# Fitting a nanobody to a rhodanese domain

How does a binder grip a surface where glycines and alanines offer little side chain to hold, and hydrophobic groups lie beside charged ones? That was the problem posed by a helix and its neighbouring loops on a rhodanese domain-containing protein from Thoracicalcarea.

The target sequence was: MHSLQAADFAAVKEAVDTGSATIVDVRNPGELQEEGKIPKAINLPLPELKQAMELSAEEFQQKYGCARPGQTEPLILHCKGGIRAAKAAGQLTESGYSNLKVYQGSFADWVSNGGPVEK

The starting nanobody was: QVQLVESGGGLVQAGASLRLSCAASGSISNHPADFMGWYRQAPGKQRELVAAIFTEIGRTNYADSVKGRFTISRDRAKNMVYLQMNSLKPEDTAVYYCNFLNFLTGGWEESWGQGTQVTVSS

Folding the sequences together gives this model.
Amino acid sequence: MHSLQAADFAAVKEAVDTGSATIVDVRNPGELQEEGKIPKAINLPLPELKQAMELSAEEFQQKYGCARPGQTEPLILHCKGGIRAAKAAGQLTESGYSNLKVYQGSFADWVSNGGPVEK
Amino acid sequence: QVQLVESGGGLVQAGASLRLSCAASGSISNHPADFMGWYRQAPGKQRELVAAIFTEIGRTNYADSVKGRFTISRDRAKNMVYLQMNSLKPEDTAVYYCNFLNFLTGGWEESWGQGTQVTVSS
Repeated sequence: MHSLQAADFAAVKEAVDTGSATIVDVRNPGELQEEGKIPKAINLPLPELKQAMELSAEEFQQKYGCARPGQTEPLILHCKGGIRAAKAAGQLTESGYSNLKVYQGSFADWVSNGGPVEK
Repeated sequence: QVQLVESGGGLVQAGASLRLSCAASGSISNHPADFMGWYRQAPGKQRELVAAIFTEIGRTNYADSVKGRFTISRDRAKNMVYLQMNSLKPEDTAVYYCNFLNFLTGGWEESWGQGTQVTVSS
């Protein structure tokens, strides 16, 4: 049984601190450049997410600079305020991902709780 | 399948207020990622998020351009979502669409209303 769940600040902080999940930021790259990112997050912008899941492993690595996450790997999805992340969860579910959480407060909540921000 | 019906649009002067309503009917889940909200589209522009509420927990989200002026709220018993729009500006002129993301077992569904026009004259 797979299920889509929610993550809160504490769960994302744990993922940053321990690697317990891969953090996926679905904002556009300019937002990360201007506002910063959650440490260790990989950036898979929502507009290209479905295509990204269809790339070969080599193409994905070359384009995104990291290995494509496995379909059962714990992923936490976020954006600025959670809405794009919820849509990304729908798309990833269609791509076979079965271990997804949405950080509903996303980057805005991270900043408001004093989470470290990386540039 | 969820159906959405918007109401409350109109023509107003800058500085005025309007309240949009969106009635949802159909099969509604209580999934943590479910949301209802409002997008808007001005002529020649892309549809953009205005405000949304995650229906299970009540967390709200606003575009920067509307923070402090617009308030999203809901009536769970009536499956209604409201957008109170205060201090309207000509830049707020757009067709406003209600949007619902509904996660189902094994899938998801995104629903859109037909849109309601808001026109703010200077």

All the structures and binding effects here were computed, and none was measured. Numbering runs sequentially along each chain, without an antibody scheme. Each round mutated the best design so far, which I'll call the template.

## Glutamate 110 to phenylalanine

Glutamate 110 to phenylalanine, in CDR3, was predicted to be very unfavorable to binding. The glutamate had formed a salt bridge with the target's Lys87, and the variant had no reliable bound pose. Presumably a neutral ring could not replace that charge pairing.

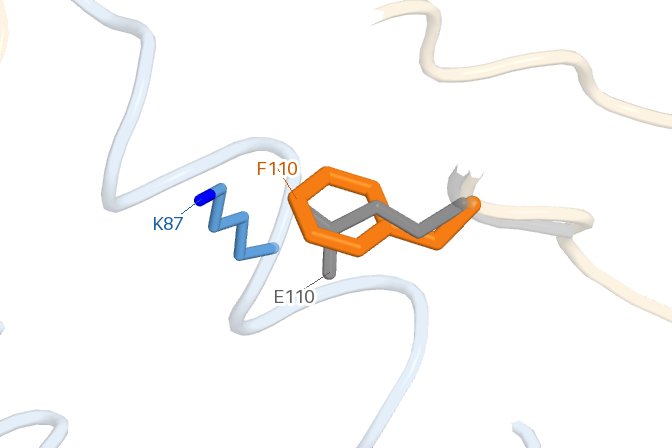
Glutamate 110 (gray) to phenylalanine (orange), overlaid on the earlier pose beside target Lys87 (blue). Only one of the repeated predictions is pictured each time, with dashes for its possible hydrogen bonds; the text follows the consensus of the predictions, so the two can differ.

## Tryptophan 108 to arginine

With tryptophan 108 to arginine, also in CDR3, predicted affinity fell sharply. The tryptophan had rested against the target's Gly90 and Glu94, hydrogen bonding to Glu94 and the Gly90 backbone. The variant could not be placed confidently, suggesting that this stretch of helix needed a broad ring more than a positive charge.

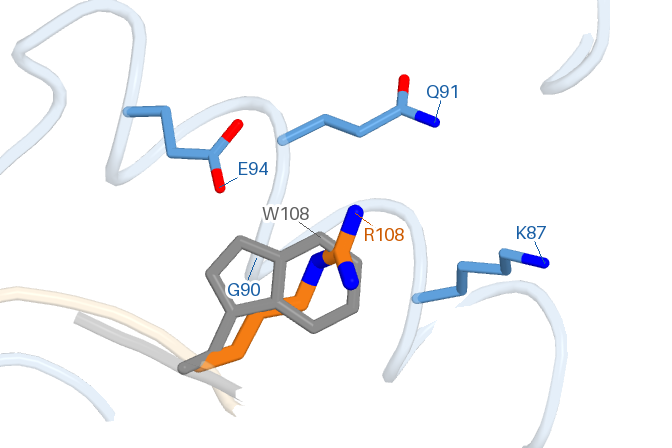
Tryptophan 108 to arginine, with target Lys87, Gly90, Gln91 and Glu94.

## Proline 32 to glutamine

When proline 32 to glutamine was applied in CDR1, binding was expected to weaken greatly. The proline had touched the target's Ala6 and made a backbone hydrogen bond to its Gln104. No convincing complex emerged with glutamine, perhaps because proline's rigidity had held the loop in shape.

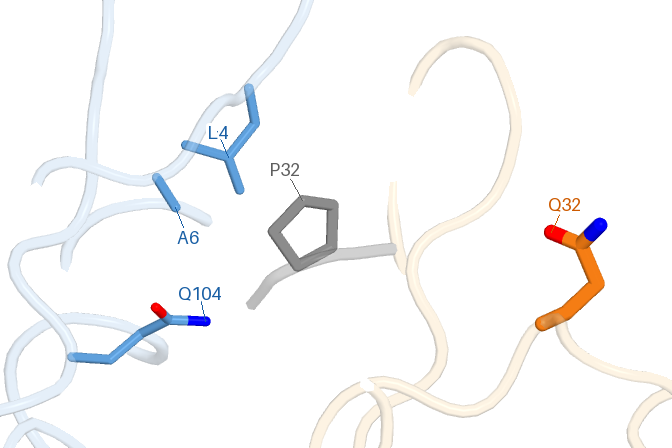
Proline 32 to glutamine on the earlier pose, with target Leu4, Ala6 and Gln104.

## Histidine 31 to asparagine and arginine 59 to glycine

The variant combining histidine 31 to asparagine with arginine 59 to glycine showed essentially unchanged predicted binding and was not kept. In CDR1, packing against the target's Leu4 became a hydrogen bond to its backbone. In CDR2, glycine gave up arginine's contacts with target Gln104 and Gly105 and its salt bridge to Asp109. Either those mattered little or the mutations offset each other.

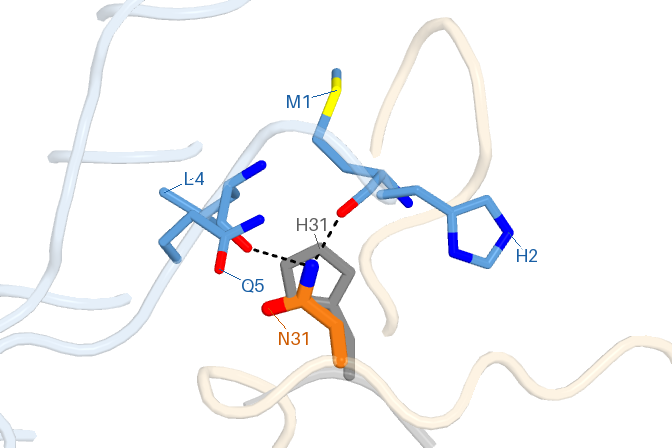
Histidine 31 to asparagine, with target Met1, His2, Leu4 and Gln5.

## Histidine 31 to glycine and isoleucine 57 to glutamate

For histidine 31 to glycine together with isoleucine 57 to glutamate, the computed change in binding was an increase, and both entered the template. Glycine lost histidine's contact with the target's Leu4, while glutamate, in CDR2, only grazed the target's Gln104, where isoleucine had packed. The contacts did not explain the gain, and neither mutation could be credited alone.

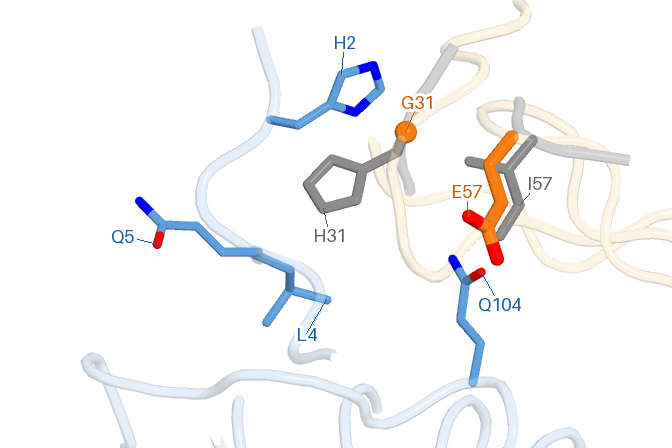
Histidine 31 to glycine and isoleucine 57 to glutamate, with target His2, Leu4, Gln5 and Gln104.

## Glycine 106 to leucine

Glycine 106 to leucine seemed inconsequential for predicted binding, so the template kept its glycine. Neither residue made lasting contact from this CDR3 position, so the added hydrophobic group apparently had nothing to bury itself against.

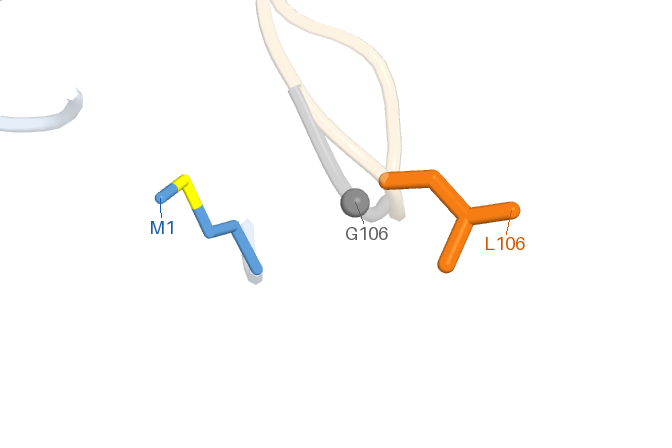
Glycine 106 to leucine, with target Met1.

## Glycine 31 to valine

With glycine 31 to valine, modelled affinity dropped steeply. Glycine had no stable target contact to lose, yet the variant lacked a credible pose. Since histidine and asparagine had also been accommodated here, valine's branching next to the backbone was a likelier problem than its size.

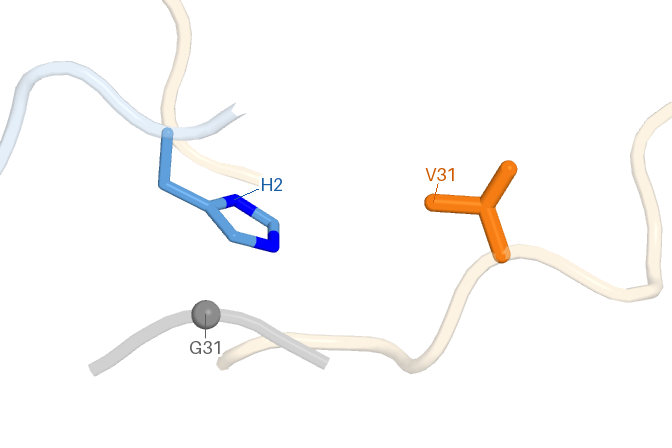
Glycine 31 to valine on the earlier pose, with target His2.

## Serine 29 to glutamate and arginine 59 to asparagine

Applying serine 29 to glutamate and arginine 59 to asparagine was predicted to weaken binding severely. The CDR1 serine had only brushed the target's His2, while the arginine had engaged its Gln104, Gly105 and Asp109. The variant's placement was uncertain. Losing arginine had been tolerated earlier, which cast suspicion on the incoming residues without singling out either.

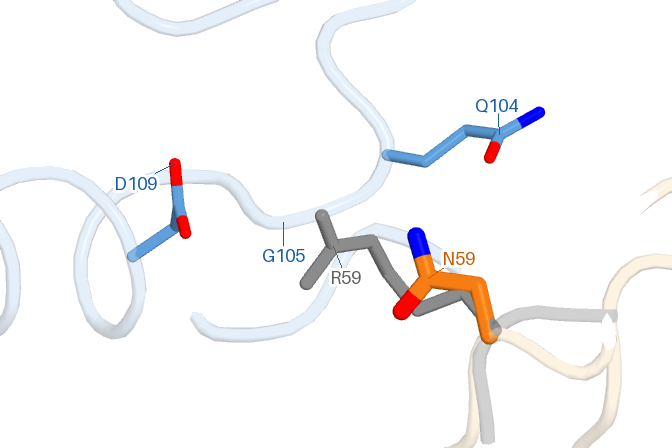
Arginine 59 to asparagine on the earlier pose, with target Gln104, Gly105 and Asp109.

## Phenylalanine 35 to leucine and phenylalanine 54 to aspartate

The variant with phenylalanine 35 to leucine and phenylalanine 54 to aspartate showed far poorer computed binding. The CDR1 ring had covered target Ile83, Ala86 and Lys87, and the CDR2 ring target Gly82, Ile83 and Gln104. No dependable pose remained. Shrinking one side chain and charging the other plausibly broke up the hydrophobic enclosure of Ile83.

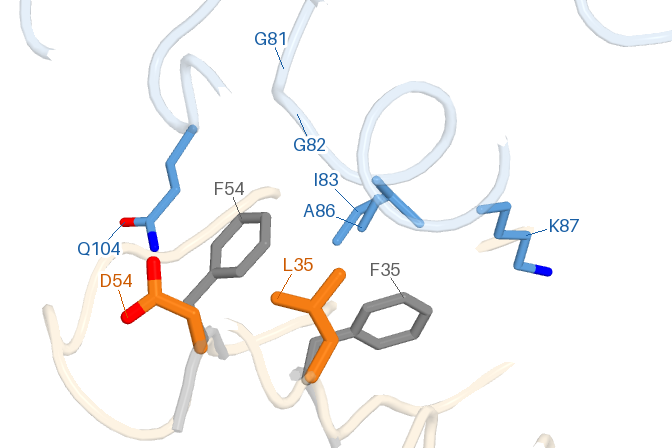
Phenylalanine 35 to leucine and phenylalanine 54 to aspartate on the earlier pose, with target Gly82, Ile83, Ala86, Lys87 and Gln104.

## Leucine 101 to isoleucine

For leucine 101 to isoleucine, in CDR3, the prediction was a decrease in binding. Leucine had reached both Ala86 and Lys87 on the target helix, whereas isoleucine reached only Lys87. As the two are isomers, the loss pointed to shape.

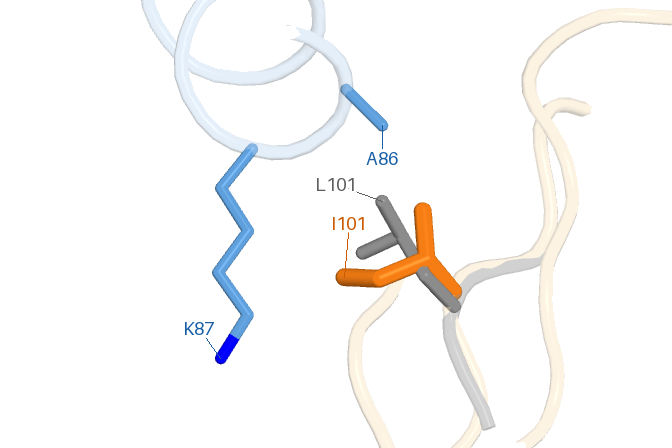
Leucine 101 to isoleucine, with target Ala86 and Lys87.

## Alanine 33 to aspartate and aspartate 34 to threonine

Alanine 33 to aspartate with aspartate 34 to threonine, both in CDR1, appeared highly unfavorable to modelled binding. The alanine had nestled against the target's Leu4 and Val102, while its neighbour had no persistent contact. The variant found no trustworthy pose. A charge beside those hydrophobic residues may have been costly, though this round did not separate the mutations.

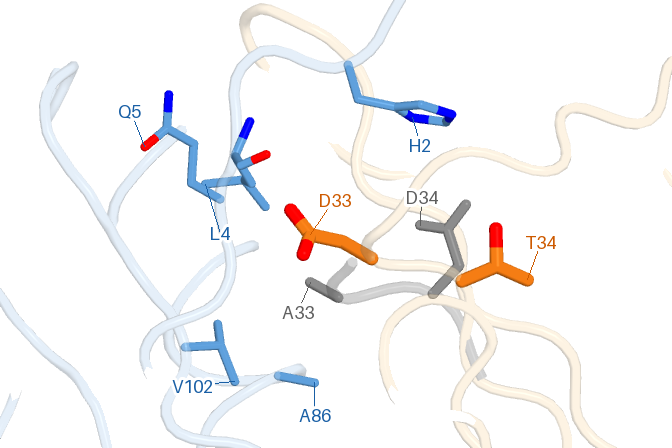
Alanine 33 to aspartate and aspartate 34 to threonine on the earlier pose, with target Leu4, Ala86 and Val102.

## Leucine 101 to phenylalanine

With leucine 101 to phenylalanine, predicted affinity rose, and this variant became the template. The ring kept leucine's contacts with target Ala86 and Lys87, perhaps covering them more fully. Elsewhere, binder Ala33 gained contact with target Ala86, and binder Phe103 with target Thr93. In exchange, binder Phe35 lost contact with Lys87, and binder Trp108 lost its hydrogen bond to the target's Gly90 backbone.

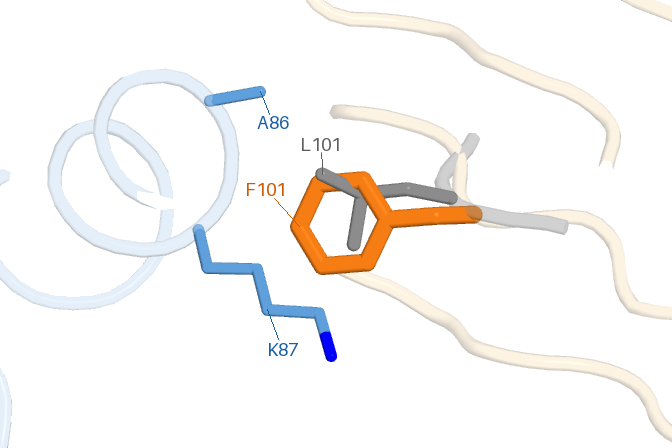
Leucine 101 to phenylalanine, with target Ala86 and Lys87.

## Phenylalanine 103 to methionine

When phenylalanine 103 to methionine was applied in CDR3, binding was expected to strengthen greatly, and the mutation was carried forward. Methionine met the same target residues as the ring had: Leu4, Ala89, Gly90 and Thr93. The binder's Phe54 also gained contact with target Ala86. A flexible hydrophobic chain may have followed this surface better than a rigid ring.

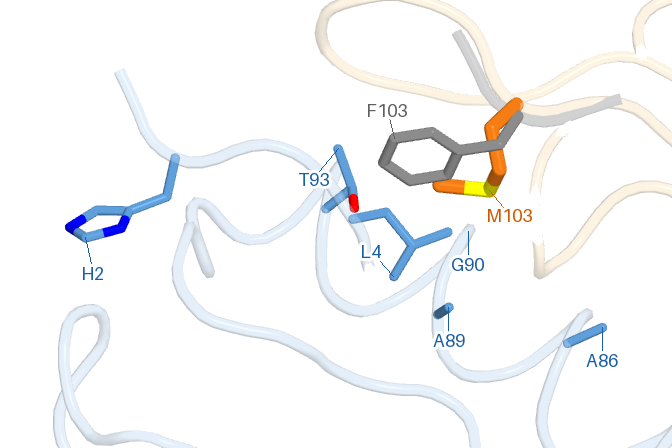
Phenylalanine 103 to methionine, with target Leu4, Ala89, Gly90 and Thr93.

## Phenylalanine 101 to arginine

The phenylalanine 101 to arginine variant showed much poorer predicted binding. Packing against the target's Ala86 and Lys87 gave way to an uncertain pose. Arginine would have brought a positive charge close to that lysine, probably adding repulsion to the loss of hydrophobic cover.

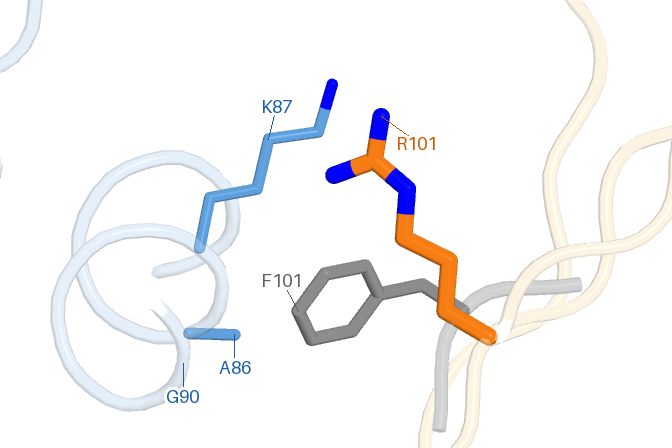
Phenylalanine 101 to arginine on the earlier pose, with target Ala86, Lys87 and Gly90.

## Asparagine 61 to phenylalanine

For asparagine 61 to phenylalanine, in CDR2, the computed change in binding was negligible, and the template stood. Asparagine had touched target Gly81 and Ile83 and hydrogen bonded to the Gly81 backbone. Phenylalanine kept only Ile83, where hydrophobic packing may have made up for the missing bond.

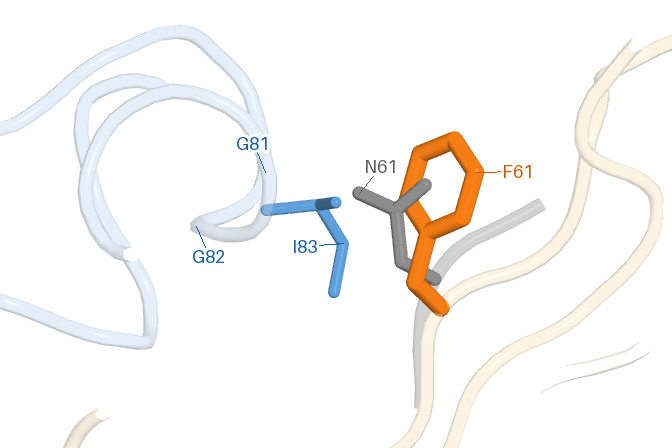
Asparagine 61 to phenylalanine, with target Gly81, Gly82 and Ile83.

## Proline 32 to leucine and glutamate 110 to lysine

Proline 32 to leucine with glutamate 110 to lysine was predicted to be strongly unfavorable to binding. Proline had lain along target Leu4, Gln5 and Ala6, its backbone bonded to Gln104, and glutamate had paired with target Lys87. No reliable complex was found. Loosening the loop or reversing the charge might each have sufficed, given the earlier rounds at these positions.

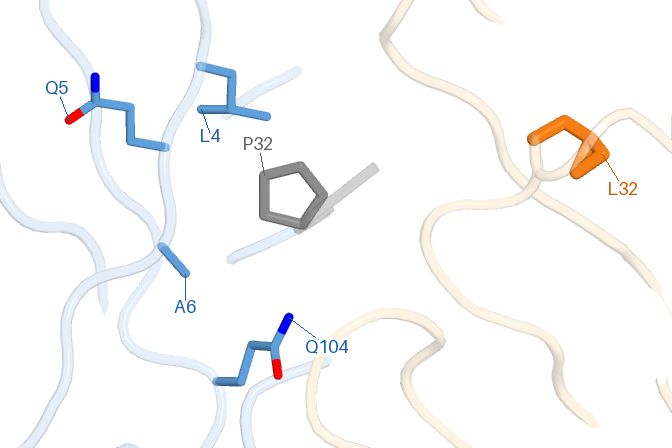
Proline 32 to leucine on the earlier pose, with target Leu4, Gln5, Ala6 and Gln104.

## Arginine 59 to lysine

With arginine 59 to lysine, modelled affinity stayed about where it was, and the template kept arginine. Lysine still touched the target's Gln104 but lost Gly105 and the salt bridge to Asp109. As in the round with glycine here, that bridge appeared dispensable.

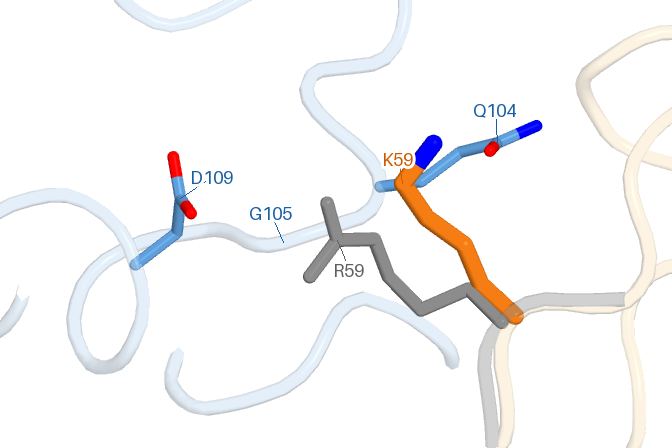
Arginine 59 to lysine, with target Gln104, Gly105 and Asp109.

## Alanine 33 to valine and glycine 107 to proline

Applying alanine 33 to valine and glycine 107 to proline was expected to weaken binding drastically. Valine touched target Leu4 and Val102 instead of Ala86, and in CDR3 the proline lost glycine's faint contact with target Gly90, Thr93 and Glu94. Binder Pro32 also parted from target Leu4, and binder Phe54 from target Ala86. Extra bulk, a constrained backbone or both may have shifted the binder.

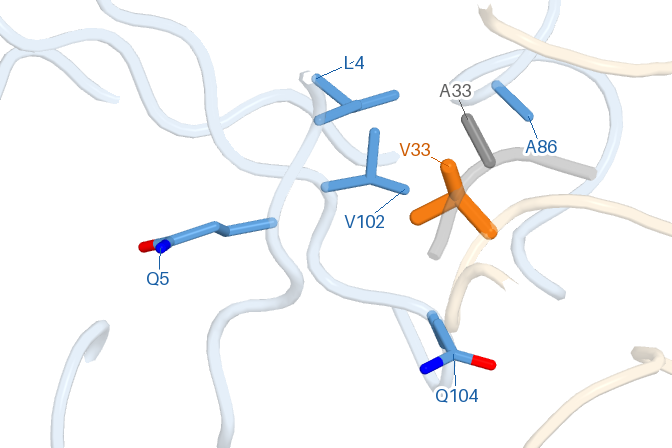
Alanine 33 to valine, with target Leu4, Gln5, Ala86, Val102 and Gln104.

## The resulting design and what the target wanted

The best design carried histidine 31 to glycine, isoleucine 57 to glutamate, leucine 101 to phenylalanine and phenylalanine 103 to methionine. It had a confidently modelled interface and was predicted to bind far better than the starting nanobody.

Its sequence was: QVQLVESGGGLVQAGASLRLSCAASGSISNGPADFMGWYRQAPGKQRELVAAIFTEEGRTNYADSVKGRFTISRDRAKNMVYLQMNSLKPEDTAVYYCNFFNMLTGGWEESWGQGTQVTVSS

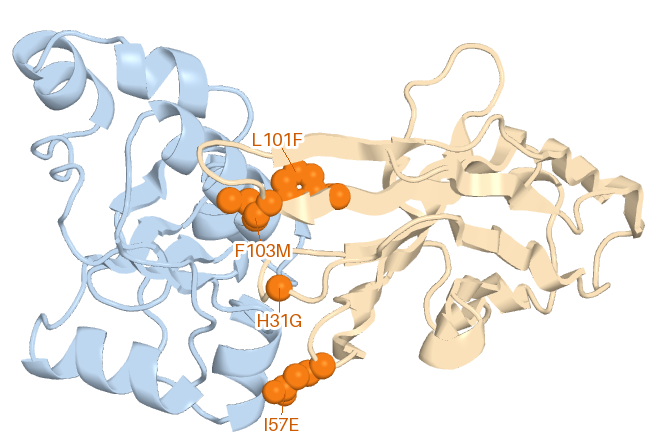
The final complex, with the target pale blue, the binder pale orange and side chains changed from the start as orange spheres.

The predictions favored hydrophobic cover of the target helix by CDR3: an aromatic ring at binder position 101, flexible methionine at 103 and tryptophan at 108, with glutamate at 110 meeting the target's Lys87. They also favored keeping the binder's Pro32 against the target's N-terminal loop, and its Phe35 and Phe54, tested only together, around target Ile83. Glycine at binder position 31 and glutamate at 57 helped as a pair, while positions 59, 61 and 106 accepted some substitutions without gain.

The predictions argued against arginine at binder positions 101 or 108, branching next to the backbone at 31 or 101, and losing the acid at 110. Less certainly, since the evidence came from paired mutations, they discouraged charge or bulk at 33 and proline at 107.